A tryptophan, the only one in the target, sits on a strand at the site this nanobody addresses, near a helical stretch of mixed charged and nonpolar side chains. The target is a transposase from Macrococcus, or possibly one domain of it.

Target sequence: MYLKPGILYDKNEDIICEILRIKNNMFQIIKFSKGRKIWACGMNEHETKRFKRMNKLFYKDELQRMNANG

Starting nanobody (VHH): DVQLVESGGGLVQAGGSLRVSCAASGRTFSSYAMGWFRQAPGKEREFVAAISSSGGSTYYADSVKGRFTISRDSAKNTVYLQMNSLKPEDTAVYYCAAQFSSDYSGLRDEFFYLYWGQGTQVTVSS

Co-folded model of the target and the binder:
């Protein structure tokens, strides 16, 4: 799976964070919590994929495919 | 990828001191901010301390301020947590973790930490 900028959701379709591309191989993650944005940056593609997998986060189209199969 | 291994945990009497260490191996330690978290039995894991990638900024949970000191040694790829004036309430498994730079709220939020150690047990007896 390759990364793209966009909103990430959990399995319940709740919005968890947003991925932004800052440079070709540098990403920022913005988390939405209690009406505030918290961020980290400097992640490369490999690290961002790891982050997405570790936190069980999905793009909207991934969730739609999972739900259609399920 | 980075592997993190904690060491230095053990049994210590209340009021005592203990230093836990986190050795990083693999690629580029200097790019990561480092944090310590702890988890007591039956509780959620909580933030303890963090240090910026440069070592210029340190952050602590209110419960440990003035008693615990986080530091890093870039030559040894190691992060330390010096724990003084230990209390039974400090008993927990202590985890070392790594993330890229973020604001203060991100540094205390385990959500942003990419790599985690297996933990080291610290037990403080009364």
């Amino acid at each position: 799976m390759y990364l793209k900028p966009g909103i990430l959701y959990d399995k319940n379709e709740d919005i968890i964070c947003e991925i932004l591309r800052i440079k070709n191989n540098m990403f920022q993650i913005i988390k939405f919590s209690k009406g505030r944005k918290i961020w980290a940056c400097g992640m490369n593609e490999h690290e961002t994929k790891r982050f997405k997998r570790m936190n069980k986060l999905f793009y909207k189209d991934e969730l739609q495919r999972m739900n259609a199969n399920g | 990828d980075v592997q993190l291994v904690e060491s230095g945990g053990g049994l210590v009497q209340a009021g005592g001191s203990l230093r836990v260490s986190c050795a990083a191996s693999g690629r580029t330690f200097s790019s990561y901010a480092m944090g310590w978290f702890r988890q007591a039995p039956g509780k959620e894991r909580e933030f303890v301390a963090a240090i910026s990638s440069s070592g210029g900024s340190t952050y602590y949970a209110d419960s440990v301020k003035g008693r615990f000191t986080i530091s890093r040694d870039s030559a040894k790829n190691t992060v330390y947590l010096q724990m003084n004036s230990l209390k039974p309430e400090d008993t927990a498994v202590y985890y070392c973790a790594a993330q890229f730079s973020s604001d203060y709220s991100g540094l205390r939020d385990e959500f942003f930490y990419l790599y985690w150690g297996q933990g080291t047990q610290v037990t403080v007896s009364s």

All structures here are models, and all effects on binding are computed from them rather than measured. Numbering is sequential along each chain, with no antibody scheme.

The starting interface is mostly CDR3. Its Phe100, Phe111, Phe112 and Leu114 supply much of the packing, and its Asp109 forms a salt bridge with target Lys31. Outside that loop, binder Asp1 and Tyr32 hydrogen-bond to target His46 and Glu47, respectively. Each step mutates the template, meaning the best nanobody so far.

The first step is Ser31Ile/Tyr32Phe/Phe100Ala. In CDR1, Ser31 has no steady partner and Tyr32 bonds to target Glu47, while Phe100 lies against target Gly42, Met43 and Glu47. Predicted affinity is about unchanged, and the template stays. No reliable pose emerges, so we cannot see whether the mutations are neutral or cancel out.

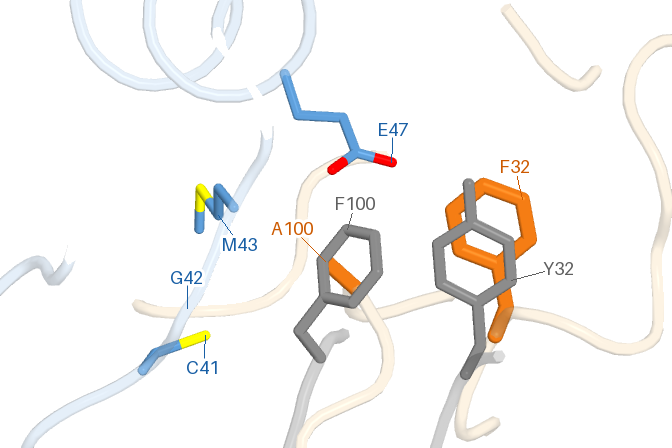
Phe100Ala and Tyr32Phe, with old side chains gray, new ones orange, and target Gly42, Met43 and Glu47 blue. Only one of the repeated predictions is pictured each time, with dashes for its possible hydrogen bonds; the text goes by what most predictions agree on, which may be fewer bonds.

Next comes Phe100Leu/Phe111Gln/Tyr115His. Besides the Phe100 contacts, this involves Phe111, nestled among target Ile16, Cys17, Lys31, Phe51 and Asn55, and Tyr115, resting on target Arg50. The variant is predicted to bind more weakly. Its placement is uncertain, and with three aromatic contacts altered together, none can be singled out.

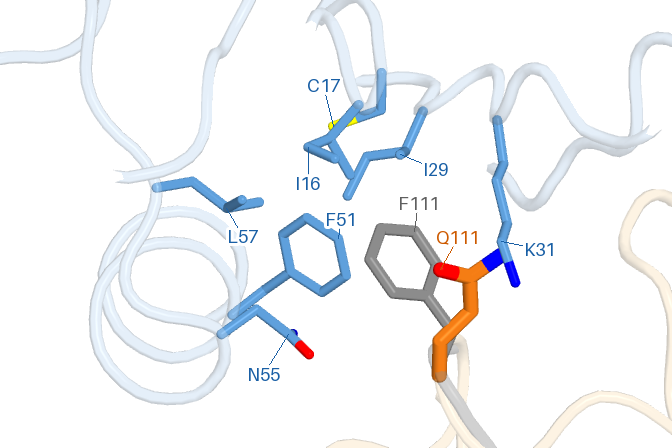
Phe111Gln, overlaid on the template pose near target Ile16, Phe51 and Asn55.

Phe112Tyr adds a hydroxyl to a ring that contacts target Ile29, Lys31, Ile38, Trp39 and Ala40. This is expected to reduce affinity. The new contacts are unresolved, but this largely nonpolar strand surface may offer the hydroxyl no partner.

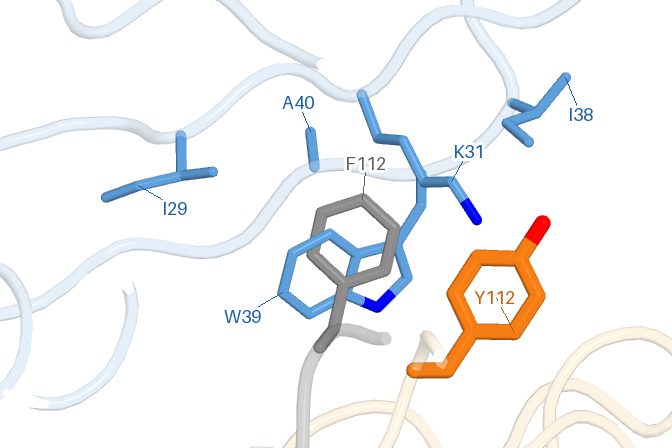
Phe112Tyr beside target Ile29, Ile38 and Trp39.

Phe111Tyr makes the same addition next door, in the pocket around target Ile16 and Phe51. The nanobody is predicted to bind more weakly. Without a dependable pose, one can only infer that burying a hydroxyl here costs more than it returns.

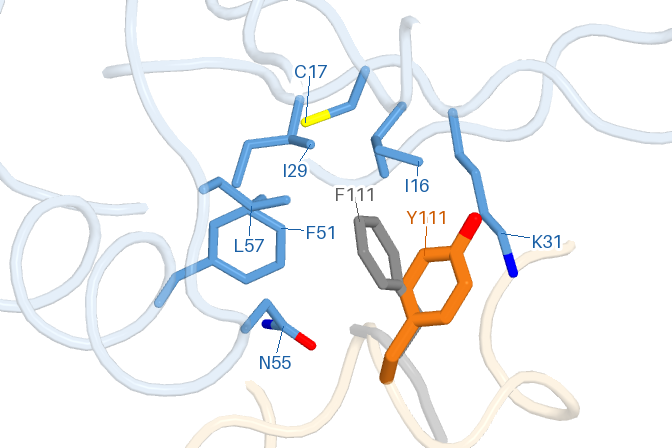
Phe111Tyr on the template pose, among target Ile16, Lys31 and Phe51.

Phe100Ser/Ser102Thr/Gly106Arg removes the ring beside target Met43 and changes two marginal residues: Ser102 grazes target Trp39 and Ala40, and Gly106 grazes target Ile38. Together the mutations are expected to reduce affinity. The model settles on no clear arrangement, leaving the cause open.

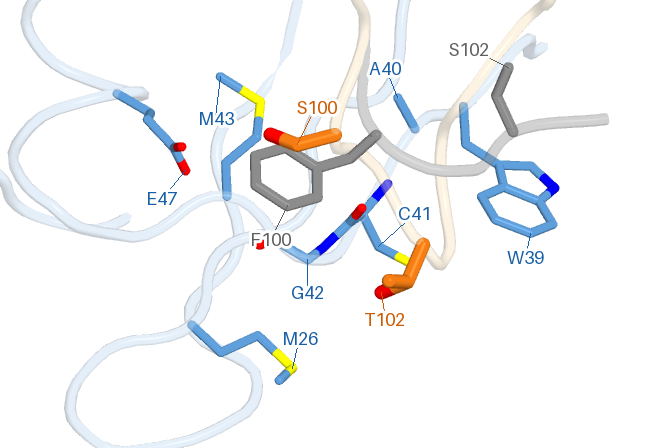
Phe100Ser and Ser102Thr on the template pose, with target Trp39, Ala40 and Met43.

Tyr115Leu puts a branched side chain where a ring lies on target Arg50. Weaker binding is predicted. The leucine cannot be placed reliably, but a flat aromatic face probably suits the arginine better.

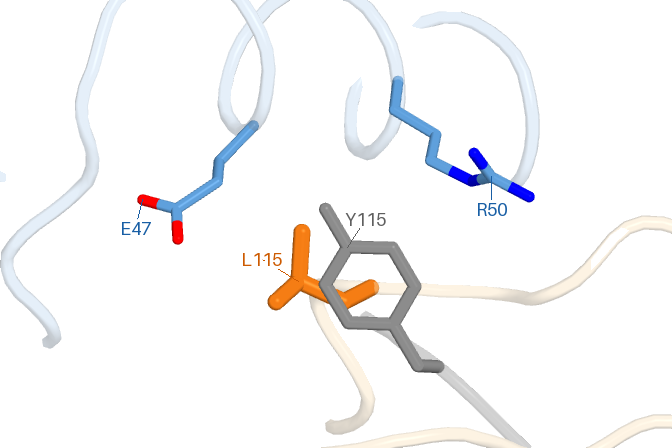
Tyr115Leu with target Glu47 and Arg50.

Phe111Leu keeps the residue facing target Ile16 and Phe51 hydrophobic while shrinking it. Affinity is expected to fall. The geometry is uncertain, though the result suggests that the pocket needs the shape of phenylalanine as well as its nonpolar character.

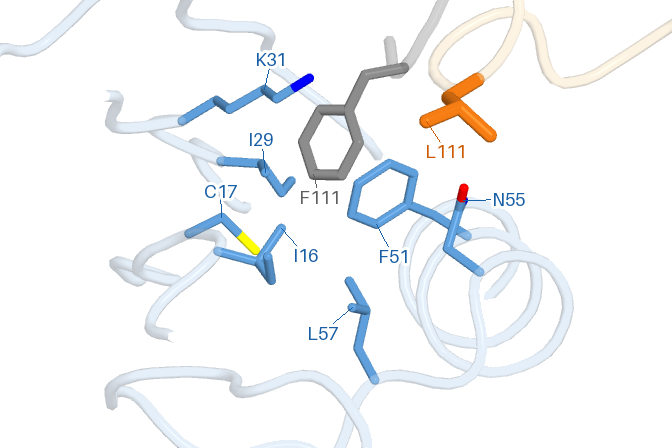
Phe111Leu among target Ile16, Cys17 and Phe51.

Ser31Thr/Asp103Phe/Tyr113Ser changes the periphery. Binder Ser31 makes no lasting contact, Asp103 brushes target Ile38 and Trp39, and Tyr113 just reaches target Met54. This variant is predicted to bind more weakly. It yields no trustworthy pose, and such faint original contacts do not explain the loss.

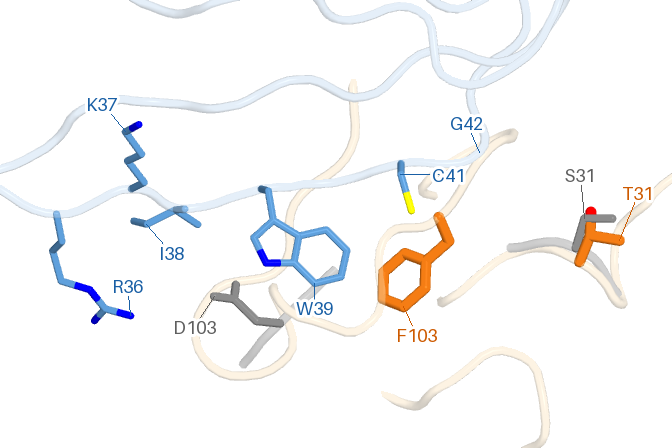
Asp103Phe and Ser31Thr on the template pose, with target Ile38, Trp39 and Cys41.

Ser31Thr/Asp103Phe/Tyr113Ala alters the same peripheral residues, now with alanine near target Met54. Expected affinity is about level with the template, which is retained. Phe103 lies against target Trp39 and Cys41, and Ala113 still skims Met54, so the added packing brings no net gain. Only position 113 differs from the previous step, suggesting that alanine is tolerated better there than serine.

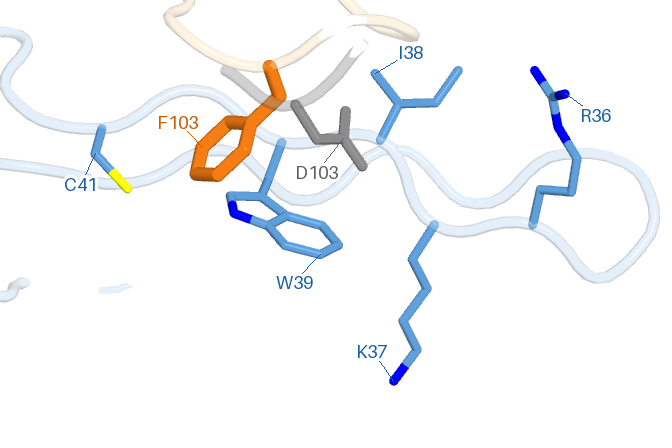
Asp103Phe beside target Trp39 and Cys41.

Phe100Asp replaces the ring on target Gly42, Met43 and Glu47 with a short acid. The mutation is expected to reduce affinity. No firm pose is available, but repulsion from target Glu47 is a plausible reason.

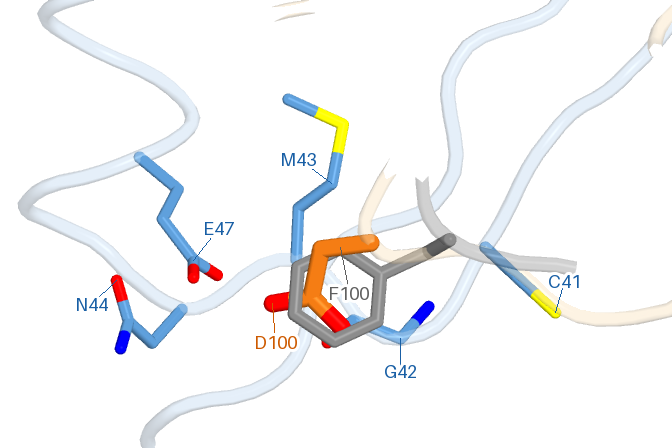
Phe100Asp on the template pose, near target Met43 and Glu47.

Phe100Ala, now alone, trims that same ring to a methyl group. The nanobody is predicted to bind much more tightly and becomes the template. Ala100 keeps contact with target Met43. Elsewhere, binder Gly106 gains a backbone-to-backbone hydrogen bond with target Trp39, the Phe111 backbone bonds to target Asn55, and Phe112 leaves target Lys31. Removing bulk without adding charge probably lets CDR3 seat better. In the first step, the accompanying CDR1 mutations apparently masked this benefit.

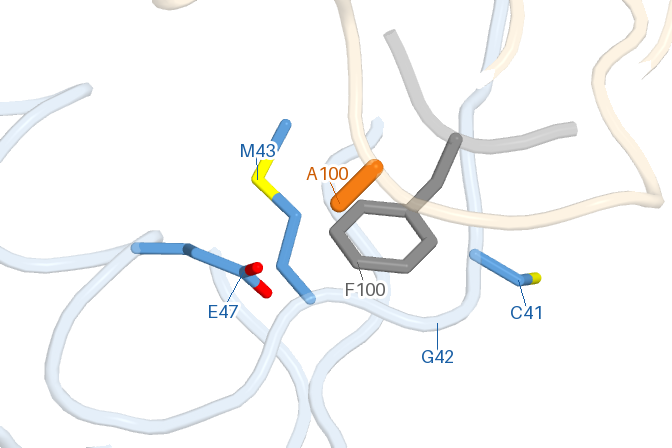
Phe100Ala beside target Gly42, Met43 and Glu47.

On this template, Phe111Gln puts an amide in place of the ring touching target Ile16, Cys17, Lys31, Phe51, Asn55 and Leu57. Binding is predicted to weaken. Gln111 keeps the backbone bond and adds hydrogen bonds to target Lys31 and Asn55, while binder Asp109 and Phe112 pick up packing. Those gains apparently cannot repay the lost nonpolar contacts.

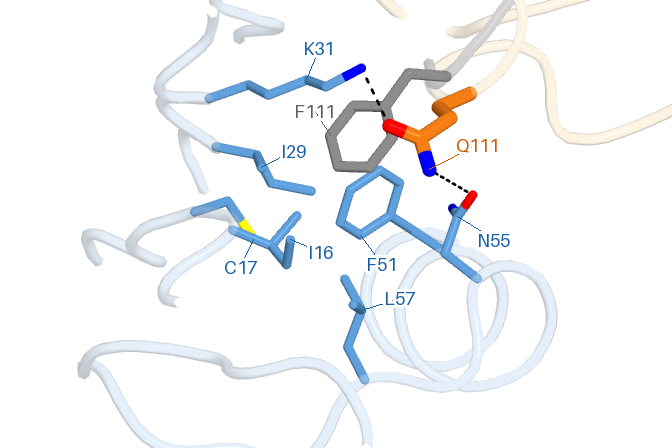
Phe111Gln among target Ile16, Lys31 and Asn55.

Ser31Thr/Tyr104Asp/Phe112Ile follows. Binder Ser31 is still unengaged, Tyr104 rests on target Cys41, and Phe112 covers target Ile29, Ile38, Trp39 and Ala40. The combination is expected to enhance affinity, and all three mutations join Phe100Ala in the template.

Ile112 now sits on target Trp39 and Cys41, while Thr31 and Asp104 have no stable partners. Binder Ser105 gains a hydrogen bond to the target Ala40 backbone, and Asp109 both bonds to and leans on target Trp39. In exchange, binder Tyr32, Ala100 and Gly106 lose their respective contacts with target Glu47, Met43 and Trp39. The loop seems to find a better fit around the tryptophan, though no single mutation can take the credit.

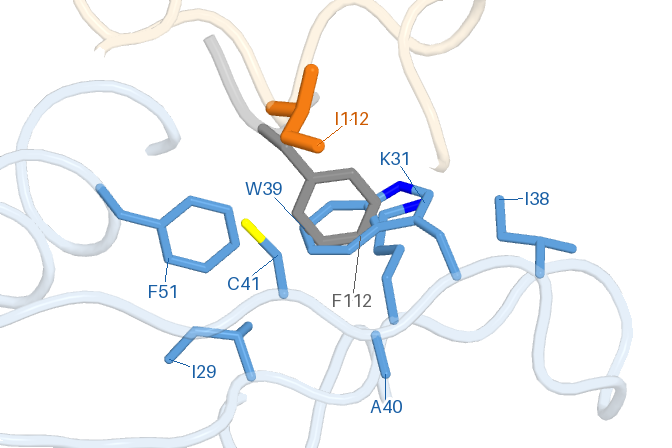
Phe112Ile with target Ile29, Trp39 and Cys41.

Tyr115Gly removes the side chain lying on target Arg50. This is expected to reduce affinity sharply. No convincing pose remains; as with leucine, losing the ring probably matters, and glycine may also loosen the base of the loop.

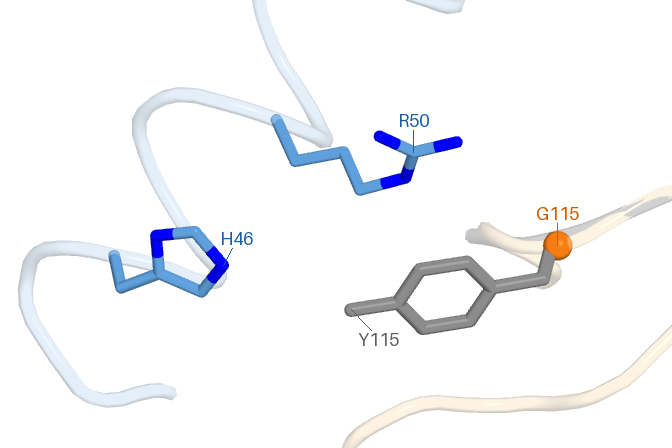
Tyr115Gly on the template pose, near target His46 and Arg50.

Asp103Met lengthens a residue that now only skirts target Ala40 and Cys41. The variant is predicted to bind more weakly. Met103 packs against both, and binder Ala100 reaches target Glu47, but Ser105 loses its bond to the target Ala40 backbone. That bond may be worth more than the extra packing.

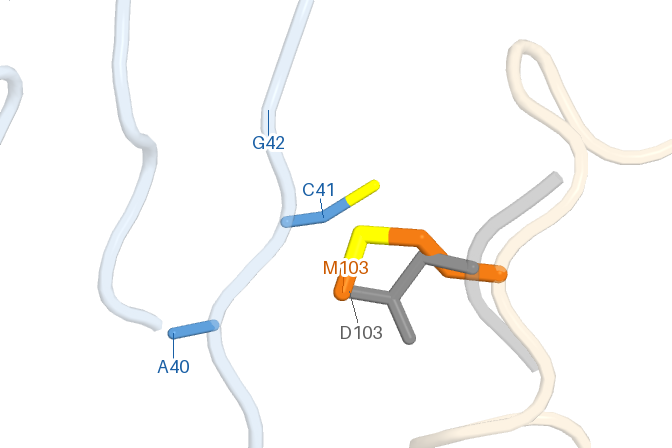
Asp103Met beside target Ala40, Cys41 and Gly42.

Tyr113Ser changes a residue with no persistent target contact in this template. Binding is predicted to be far weaker, with no well-defined pose. Contacts do not explain this. Position 113 may influence the shape of CDR3, although the earlier alanine variant suggests that a ring is not always required.

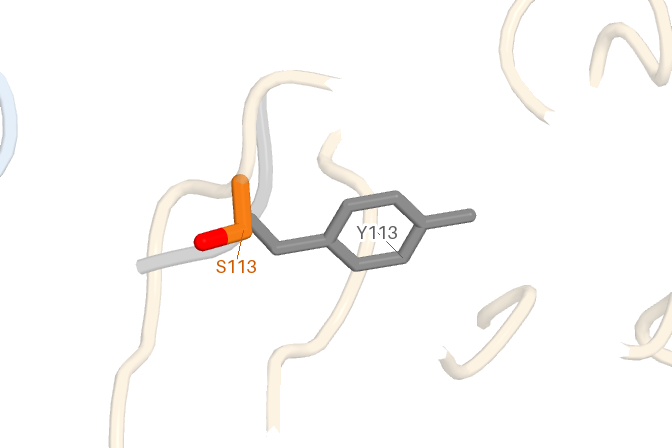
Tyr113Ser, with no target residue near enough to draw.

Ser101Tyr adds a ring where serine lightly touches target Cys41 and Gly42. It is expected to reduce affinity. Tyr101 settles on target Gly42, and the bond from binder Ser105 to target Ala40 disappears again, suggesting that bulk here displaces the loop.

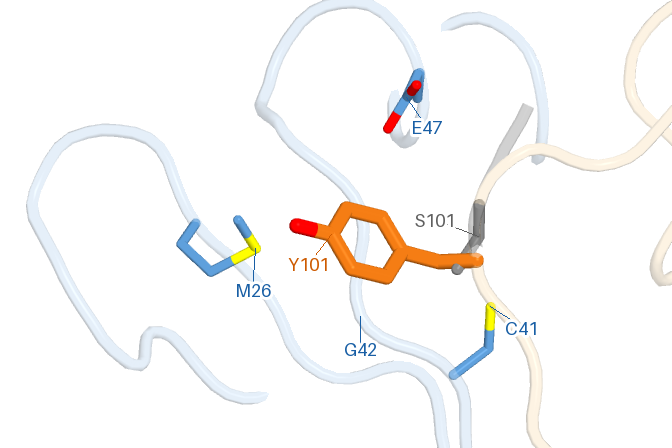
Ser101Tyr near target Cys41, Gly42 and Glu47.

Ser101Phe/Asp103Met/Phe111Trp enlarges two residues at the edge of target Cys41, along with the ring contacting target Ile16, Lys31 and Asn55. The nanobody is predicted to bind much more weakly. It cannot be positioned with confidence; crowding is plausible, but the contributions cannot be separated.

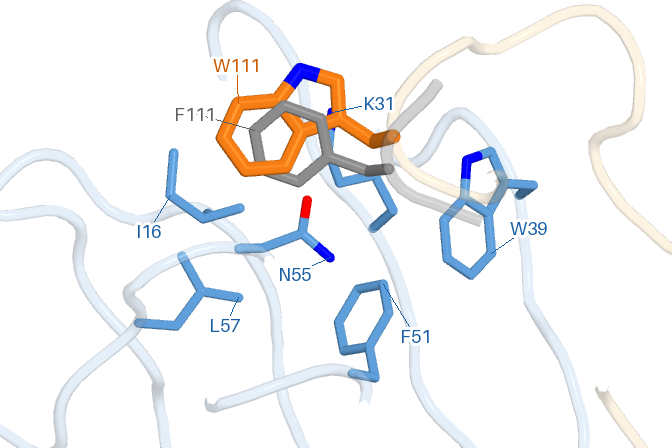
Phe111Trp among target Ile16, Lys31, Phe51 and Asn55.

The best design overall is Ser31Thr/Phe100Ala/Tyr104Asp/Phe112Ile. It is predicted to bind far more tightly than the starting nanobody, with moderate confidence in the modelled interface.

Final sequence: DVQLVESGGGLVQAGGSLRVSCAASGRTFSTYAMGWFRQAPGKEREFVAAISSSGGSTYYADSVKGRFTISRDSAKNTVYLQMNSLKPEDTAVYYCAAQASSDDSGLRDEFIYLYWGQGTQVTVSS

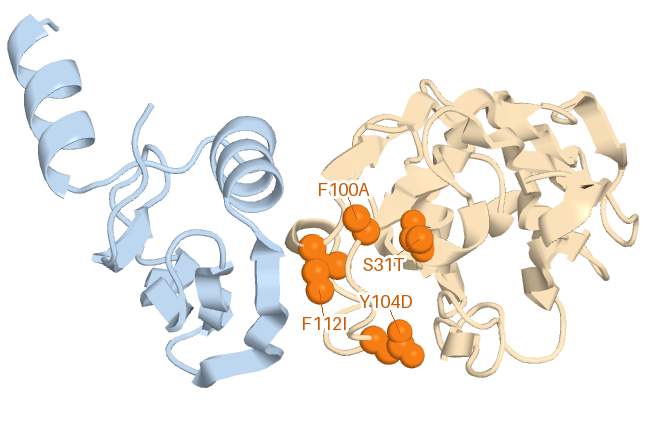
The final complex, with the target pale blue, the binder pale orange and the mutated side chains as orange spheres.

For this target, the predictions favor a CDR3 that spans strands and helix. On the strands, binder Ser105 bonds to the target Ala40 backbone, acidic Asp109 engages target Lys31 and Trp39, and nonpolar Ile112 covers target Trp39 and Cys41. Binder position 111 prefers phenylalanine, against target Ile16, Lys31 and Asn55. On the helix, binder Leu114 packs against target Glu47 and Phe51 and bonds through its backbone to Arg50, the binder's Tyr115 ring lies on that arginine, and framework Asp1 bonds to target His46.

The predictions also favor a small, nonpolar alanine at binder position 100. They argue against an acid there, any tested replacement of Phe111 or Tyr115, tyrosine at 112, serine at 113, and bulk at 101 or 103 that costs the Ser105 hydrogen bond.